# Fitting a nanobody to a Campylobacter hemerythrin

The target is a hemerythrin family protein from Campylobacter, possibly a single domain of it. The binding site lies across its helices, where hydrophobic side chains mix with charged and polar ones.

Target sequence: MFELAAKVEHIFDKPVHRDEIKALLADFFNYMKYHFDDEEKYMQFIRYPDFERHRQIHKEIIQSMIKIIQNIKTTNDLKEKLYIMVKNGF

The binder is a 117-residue nanobody with three binding loops, CDR1, CDR2 and CDR3, numbered sequentially rather than by an antibody scheme.

Starting design: EVQLVESGGGLVQPGGSLRLSCVGSGRIFRISTLGWYRQAPGQEPEFLARIIIEVLTDYADSVKGRFTISRDLAKSTVYLQMDYLKPEDTAVYYCNARNYLLRLDAWGQGTQVTVSS

Here is the predicted structure of the unmutated complex.
Amino acid sequence: MFELAAKVEHIFDKPVHRDEIKALLADFFNYMKYHFDDEEKYMQFIRYPDFERHRQIHKEIIQSMIKIIQNIKTTNDLKEKLYIMVKNGF
Amino acid sequence: EVQLVESGGGLVQPGGSLRLSCVGSGRIFRISTLGWYRQAPGQEPEFLARIIIEVLTDYADSVKGRFTISRDLAKSTVYLQMDYLKPEDTAVYYCNARNYLLRLDAWGQGTQVTVSS
């Protein structure tokens, strides 16, 4: 996570192609989904009392990320959304 | 290290269907964007489809509406469902796993698809 944030900030200091920004967003989404699934398996294994609420929060985060990707219209929008997601630990 | 193994290719008549599978290994597979490409004899390699997580898909115009990419995270497998196959679809089909930050660009050995009467 920390190394990802540093790489993203470096990109925003320079002109980048739309395809590179999309590749970074894809990496971020894949990484987040992997961690959500892994956390949910552990919570299920220990029978964590609020498991279903936590799983629902993960679903809402994923849906928000999908909406961000689907509504991006320009390269500047892509850069801005990626920056917000990385800075907020989304 | 990522290893990718394609299967499901074969001979099919025009208008038929095939489902290709690609089994991948390891954590890197699970955090990678997965895709399908093909190369026919004497032709340039062609992008077909990619999938991010399990939901965000992208297709080449030449296969939209006929091909569907999907994945099963539990089985570490990505699929390409191919419907309404045409002789022009004859090619070797390759599975790909890509992660830009890790500089990963892994390919399978390919599976042959032949569409012929």

Every structure and binding verdict here comes from computation, not measurement. Each trial makes replacements in the binder and is compared with the working design, the best one so far.

## Trial 1

Problem: Does Thr33→Ile/Ile52→Leu/Ile53→Leu disrupt association with the target?

Solution: No, predicted association improves, and this becomes the working design. In CDR1, position 33 trades a hydrogen bond to the target's Asn30 for contact with its Ala23 and Ala26. In CDR2, Leu52 stays against target Ala26 and takes over a backbone hydrogen bond to Asn30 from position 53. Leu53 extends across the target's Phe29, Met65, Ile66 and Ile69, a greasy patch that plausibly suits leucine. The pose also shifts, pairing binder Glu54 with target Lys33, so no single replacement gets the credit.

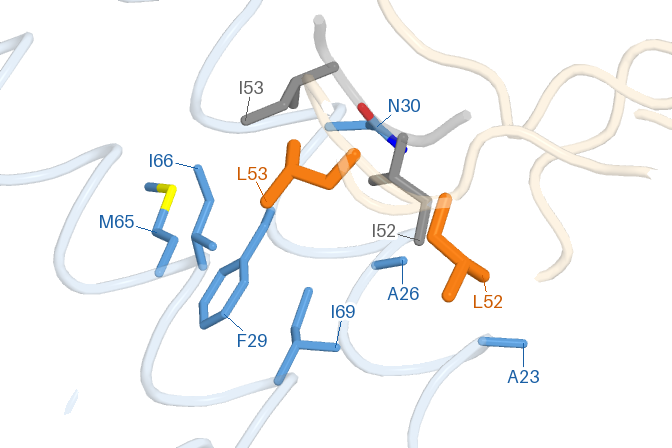
Ile53→Leu and Ile52→Leu near target Ala26, Phe29, Asn30 and Met65, with old side chains gray, new ones orange and target residues blue. Each close-up shows one of several predicted models, with close polar atoms joined by dashes; the text counts only contacts that most of the models share.

## Trial 2

Problem: Rate Arg27→Ile: helps, hurts, or neutral?

Solution: It hurts badly, with no reliable binding pose predicted. Arg27, in CDR1, lies against the target's Tyr34. Isoleucine is shorter and uncharged, so reach or charge may matter, though that contact alone hardly explains so large a loss.

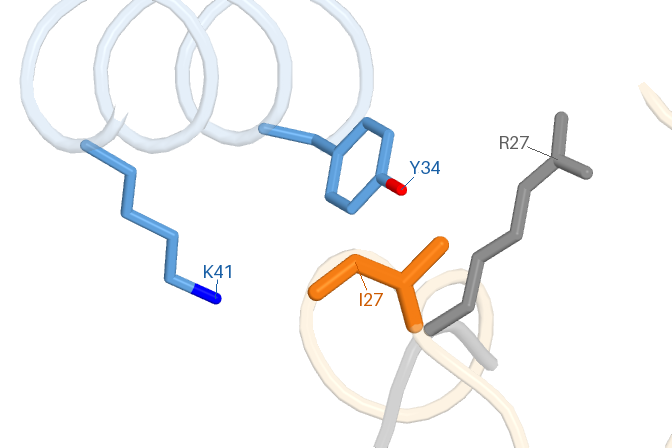
Arg27→Ile overlaid on the earlier pose, beside target Tyr34 and Lys41.

## Trial 3

Problem: Would Ile33→Thr/Leu53→Ile/Leu102→Arg strengthen the binder's grip?

Solution: No, the predicted grip is far weaker, and the pose becomes uncertain. Two replacements restore starting residues, probably undoing the fit to the target's alanines and its Phe29 patch. The third puts a charge in CDR3 where leucine meets target Tyr31.

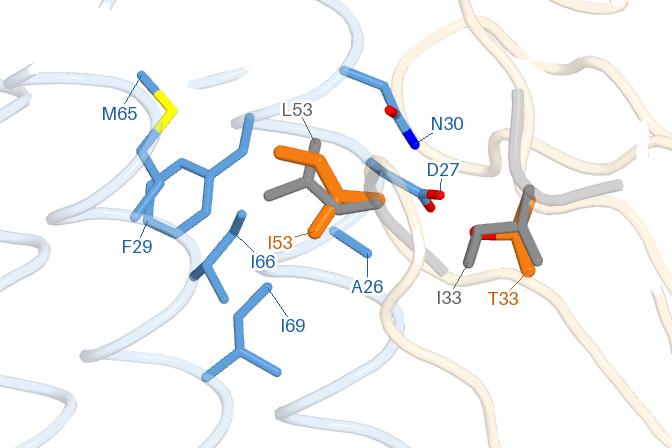
Leu53→Ile and Ile33→Thr near target Ala26, Phe29 and Met65.

## Trial 4

Problem: Does Ile31→Pro/Arg50→Phe/Tyr100→Phe/Leu102→Asp disrupt association?

Solution: Yes, severely in the prediction, which finds no convincing complex. Binder Ile31, Tyr100 and Leu102 touch the target's Tyr34, Leu24 and Tyr31 respectively, while binder Arg50 only grazes the surface. Proline may distort CDR1, and aspartate is a poor partner for an aromatic face, but the effects cannot be separated.

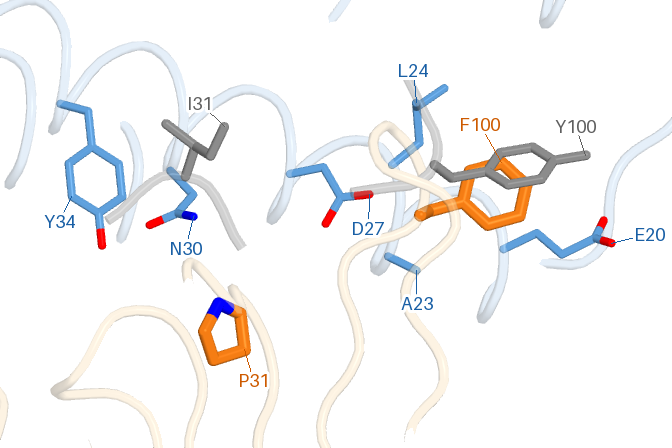
Tyr100→Phe and Ile31→Pro near target Leu24, Asp27 and Tyr34.

## Trial 5

Problem: Rate Ser32→Tyr/Ile33→Ser/Leu52→Ile/Leu102→Lys: helps, hurts, or neutral?

Solution: It is predicted to hurt greatly, leaving no dependable pose. Binder Ser32 only brushes target Asn30, and a tyrosine may not fit there. Serine at 33 and lysine at 102 replace nonpolar contacts with polar groups, while Ile52 changes the shape facing target Ala26.

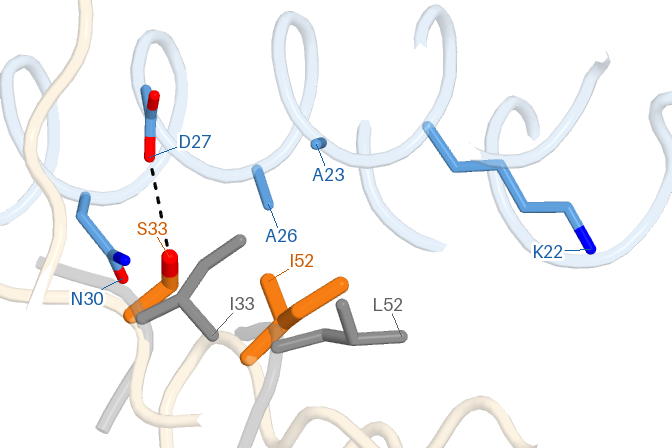
Leu52→Ile and Ile33→Ser near target Ala23, Ala26 and Asn30.

## Trial 6

Problem: Would Ile28→Asp/Ile31→Ser/Leu102→Arg strengthen the grip?

Solution: No, modelled binding falls sharply, with no credible docking. Binder Ile28 has no lasting target contact, but Ile31 and Leu102 rest against the target's Tyr34 and Tyr31. Losing hydrophobic cover on both rings is a plausible cause.

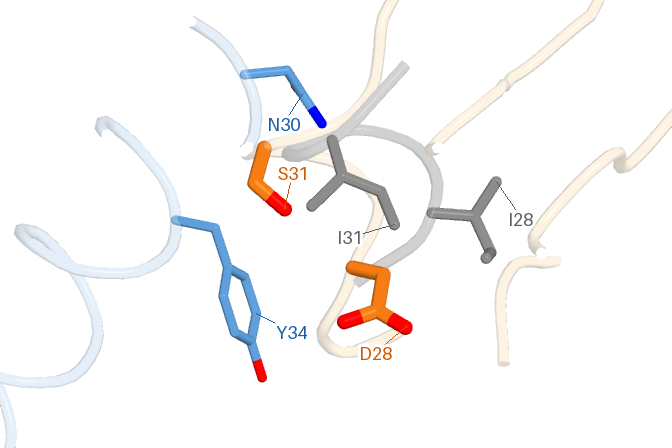
Ile31→Ser and Ile28→Asp, with target Asn30 and Tyr34.

## Trial 7

Problem: Does Arg30→Tyr disrupt association?

Solution: No, predicted association is promoted, and the replacement joins the working design. This CDR1 position gives up a salt bridge to target Asp37 and instead lies along target Lys33, with a backbone hydrogen bond. Binder Arg27 takes over the bridge to Asp37, and binder Leu102 gains contact with target Tyr34. A neutral ring probably suits lysine's long side chain better than another positive charge does.

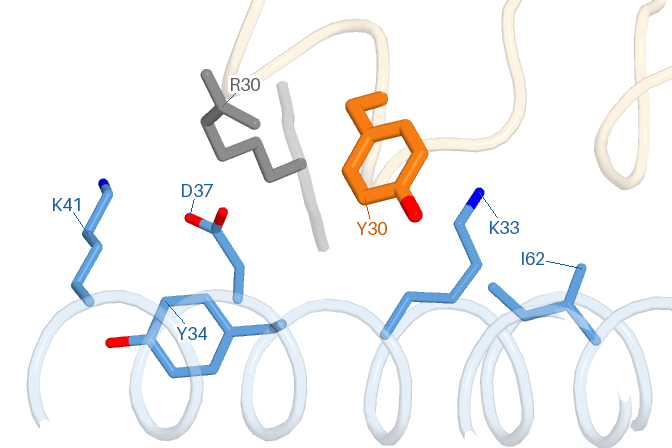
Arg30→Tyr among target Lys33, Tyr34, Asp37 and Lys41.

## Trial 8

Problem: Rate Phe29→Leu/Leu56→Ile/Asp58→Glu/Leu101→Trp: helps, hurts, or neutral?

Solution: It helps predicted binding, and all four carry into the working design. Position 29 stays clear of the target, and Ile56 keeps leucine's contacts with target Ile66, Ile69 and Gln70. Glu58, a carbon longer than aspartate, reaches a salt bridge with target Lys22.

In CDR3, Leu101 touches the target's Phe28 and Tyr31. Tryptophan keeps these, spreads to Lys7, His10, Ile11, Leu24 and Asp27, and hydrogen-bonds to the Leu24 backbone. Either the bridge or the larger ring could contribute, but neither is isolated here.

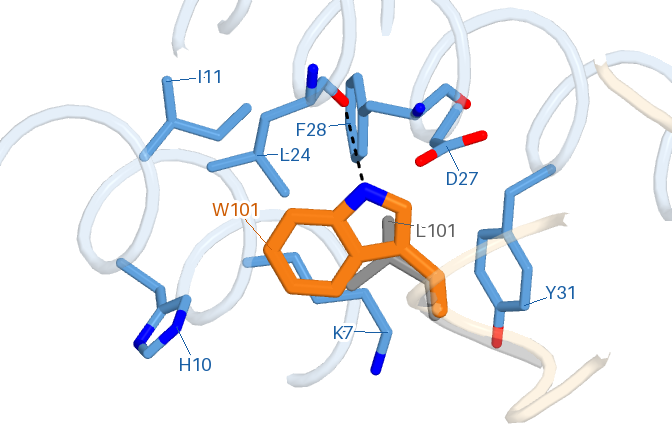
Leu101→Trp among target His10, Ile11, Leu24, Phe28 and Tyr31.

## Trial 9

Problem: Would Ser32→Pro/Leu52→Ile/Asn99→Pro strengthen the grip?

Solution: No, the expected grip weakens greatly, and no clear pose emerges. Asn99, in CDR3, hydrogen-bonds to the backbone of target Asp27, which proline cannot do. The prolines may also bend their loops, while Ile52 alters the contact with target Lys22 and Ala26.

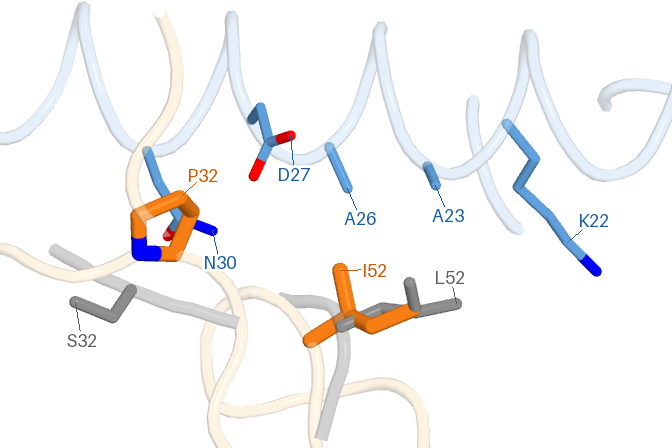
Leu52→Ile and Ser32→Pro overlaid on the earlier pose, near target Lys22, Ala26 and Asn30.

## Trial 10

Problem: Does Asn99→Arg disrupt association?

Solution: Yes, predicted association suffers heavily. Arginine might seem a natural partner for target Asp27, yet it makes only glancing contact and loses asparagine's hydrogen bond to that residue's backbone. Binder Arg27 also loses its salt bridges to target Asp37 and Asp38. A compact fit seems to matter more here than opposite charge.

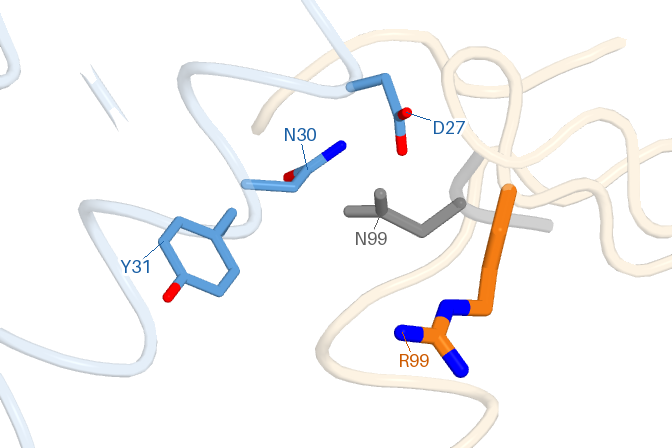
Asn99→Arg beside target Asp27, Asn30 and Tyr31.

## Trial 11

Problem: Rate Trp101→Pro: helps, hurts, or neutral?

Solution: Neutral in the prediction, so the working design keeps tryptophan. Proline retains only the contacts with target Asp27 and Tyr31, and binder Asn99 and Tyr100 lose hydrogen bonds. New CDR2 contacts with target Asp19, Ala23 and Ile69 may compensate. Tryptophan's broad footprint appears dispensable, which cautions against crediting it for trial 8.

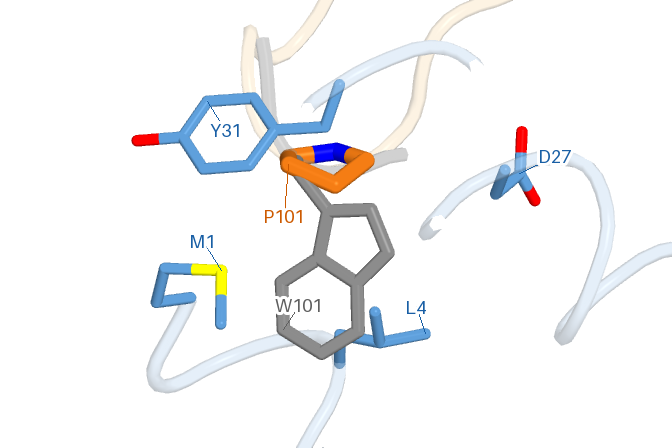
Trp101→Pro, with the old binder overlaid on the new pose, near target Leu4, Asp27 and Tyr31.

## Trial 12

Problem: Would Leu102→Phe strengthen the grip?

Solution: No, predicted binding stays roughly where it is, and leucine remains. Both side chains lie against the target's Tyr31 and Tyr34. Either hydrophobic shape seems adequate, with no evident reward for aromaticity.

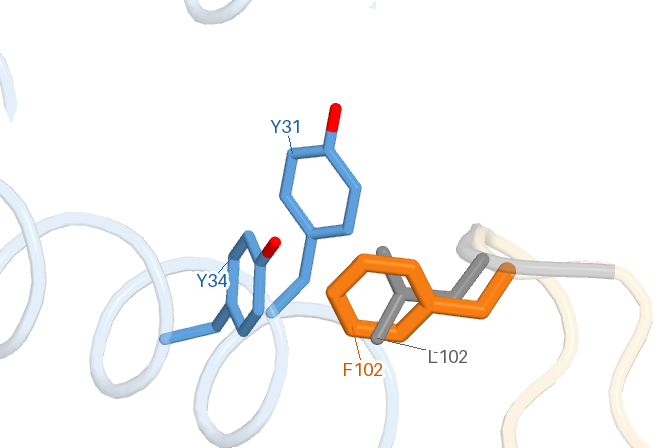
Leu102→Phe beside target Tyr31 and Tyr34.

## Trial 13

Problem: Does Ser32→Lys/Leu52→Ile/Leu53→Met/Asn99→Asp disrupt association?

Solution: Yes, modelled association drops steeply, and the binder's placement is unresolved. Aspartate at 99 would bring a negative charge beside target Asp27, and lysine adds bulk near target Asn30. Both CDR2 leucines also change shape, so repulsion is only one candidate explanation.

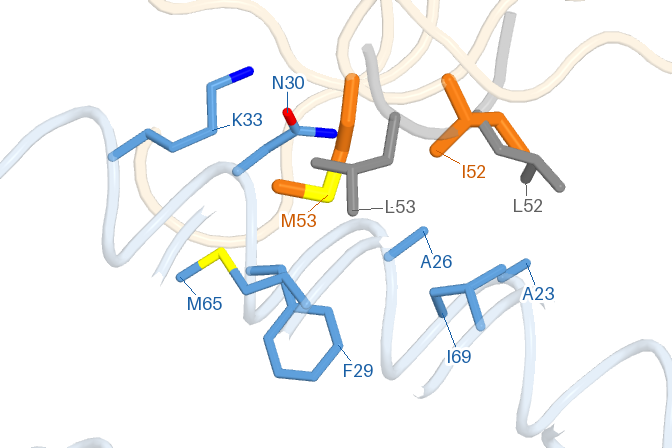
Leu53→Met and Leu52→Ile overlaid on the earlier pose, near target Ala26, Phe29 and Met65.

## Trial 14

Problem: Rate Leu52→Val/Ile56→Leu/Tyr100→Leu/Trp101→Leu: helps, hurts, or neutral?

Solution: It hurts considerably, with no trustworthy complex predicted. Leucine at 56 and 101 appears in earlier working designs, so suspicion falls more on the others. Valine shortens the reach toward target Lys22 and Ala26, and Leu100 lacks tyrosine's means of hydrogen-bonding to target His10.

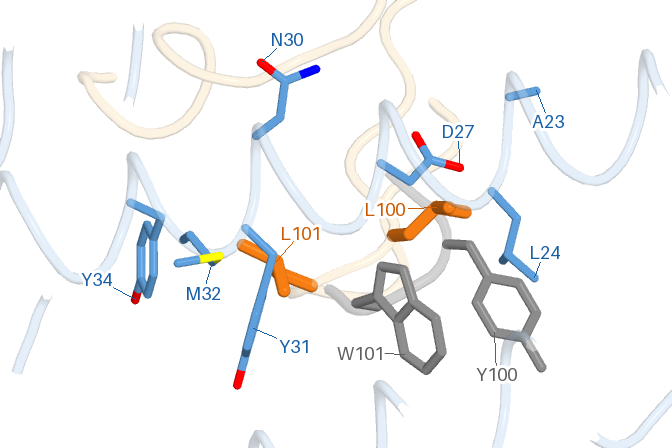
Trp101→Leu and Tyr100→Leu overlaid on the earlier pose, near target Leu24, Asp27 and Tyr31.

## Trial 15

Problem: Would Ile31→Val/Leu53→Gly/Tyr100→His strengthen the grip?

Solution: No, the computed grip is much weaker, with no settled pose. All three side chains shrink. Glycine would leave the target's Phe29, Met65 and Ile66 without their leucine partner, a likely cost. Valine offers less to target Tyr34, and histidine less to target Leu24.

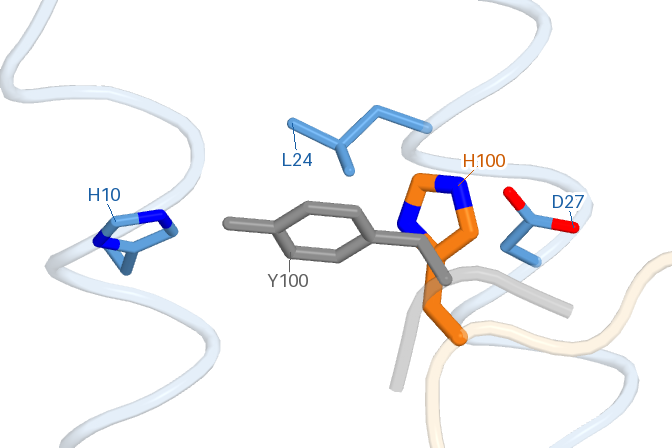
Tyr100→His overlaid on the earlier pose, beside target His10, Leu24 and Asp27.

## Trial 16

Problem: Does Leu52→Ser/Leu53→Ile/Ile56→Val/Tyr100→His disrupt association?

Solution: Yes, predicted association is badly disrupted, and the pose is in doubt. The CDR2 replacements trim or reshape the hydrophobic surface facing target Ala26, Phe29, Ile66 and Ile69. That may be enough, though histidine also changes the CDR3 contact with target His10 and Leu24.

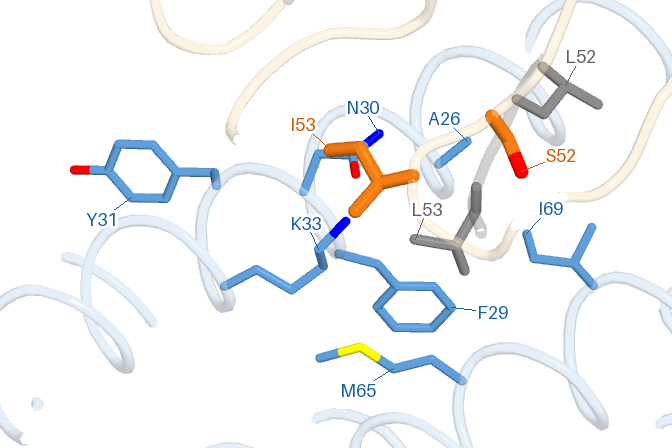
Leu53→Ile and Leu52→Ser overlaid on the earlier pose, near target Ala26, Phe29 and Ile69.

## Trial 17

Problem: Rate Ile31→Val/Asn99→Arg/Tyr100→Ile: helps, hurts, or neutral?

Solution: It hurts predicted binding. Val31 still touches target Tyr34, but Arg99 again scarcely meets target Asp27. Ile100 loses the hydrogen bond to target His10, while keeping its contacts with Leu24 and Asp27 and adding Ala23. The loss is milder than with Asn99→Arg alone, for reasons the contacts leave unclear.

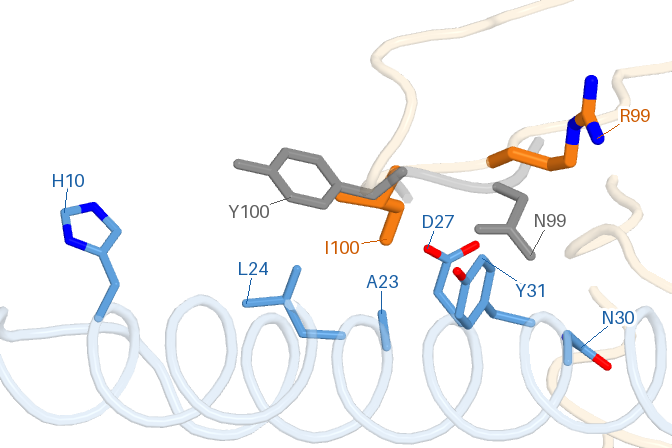
Tyr100→Ile and Asn99→Arg near target His10, Ala23, Leu24 and Asp27.

## Trial 18

Problem: Would Tyr30→Ser/Glu54→Arg/Glu58→Gln strengthen the grip?

Solution: No, predicted binding is far weaker, and no plausible pose stands out. Binder Glu54 and Glu58 form salt bridges with target Lys33 and Lys22. Reversing one charge and neutralizing the other probably costs both, while Ser30 removes the ring beside target Lys33.

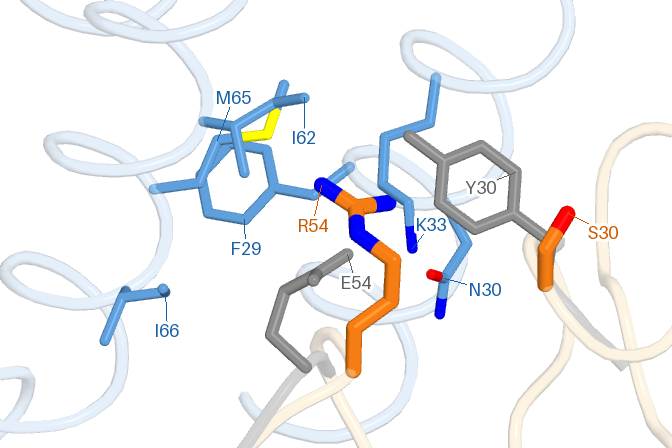
Glu54→Arg and Tyr30→Ser overlaid on the earlier pose, near target Lys33, Ile62 and Ile66.

## Trial 19

Problem: Does Ile33→Ser/Asn99→Ser/Leu102→Arg disrupt association?

Solution: Yes, predicted association falls a long way. Ser33 loses contact with the target's Ala23, Ala26 and Asp27, and Arg102 merely skims its Asn30 and Tyr34. The pose shifts, pulling binder Arg27 off its salt bridges. Binder Ser99 and Ser32 hydrogen-bond to target Asp27, but this apparently cannot offset the losses.

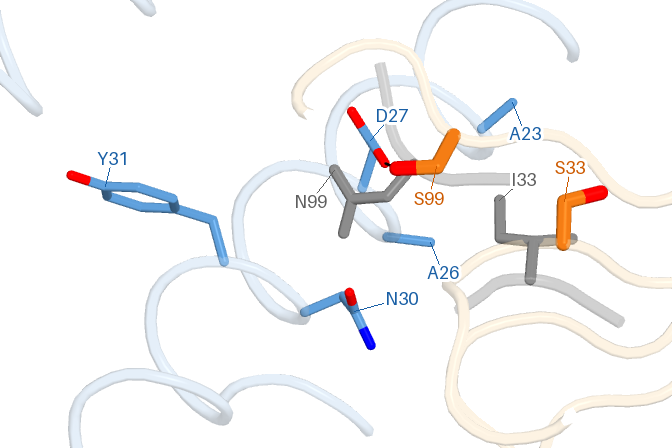
Ile33→Ser and Asn99→Ser near target Ala23, Ala26 and Asp27.

## What this target wants

The best design comes from trial 8 and carries the replacements of trials 1, 7 and 8. It is predicted to bind far better than the start, with moderate confidence in the modelled interface.

Final design: EVQLVESGGGLVQPGGSLRLSCVGSGRILYISILGWYRQAPGQEPEFLARILLEVITEYADSVKGRFTISRDLAKSTVYLQMDYLKPEDTAVYYCNARNYWLRLDAWGQGTQVTVSS

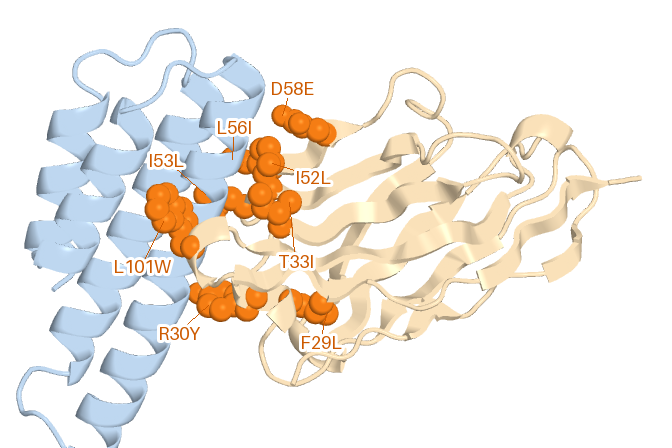
The whole final complex, with the target pale blue, the binder pale orange and side chains that differ from the start as orange spheres.

The predictions favor a hydrophobic center: binder Ile33 and Leu52 over the target's Ala23 and Ala26, and binder Leu53 and Ile56 on the patch formed by its Phe29, Met65, Ile66 and Ile69. The target's Tyr31 and Tyr34 suit nonpolar partners, with isoleucine at binder position 31 and leucine or phenylalanine at 102.

Around this center, they favor Glu54 and Glu58 facing the target's Lys33 and Lys22, Tyr30 alongside its Lys33, and Arg27 reaching its Tyr34, Asp37 and Asp38. In CDR3, Asn99 and Tyr100 hydrogen-bond to target Asp27, while position 101 accepts tryptophan or proline.

The clearest things to avoid are isoleucine at 27 and arginine at 99, each a large predicted loss on its own. On evidence from combined replacements only, the predictions also disfavor giving up the leucines at 52 and 53, small polar residues at 33, a charge at 102, and losing the acids at 54 and 58.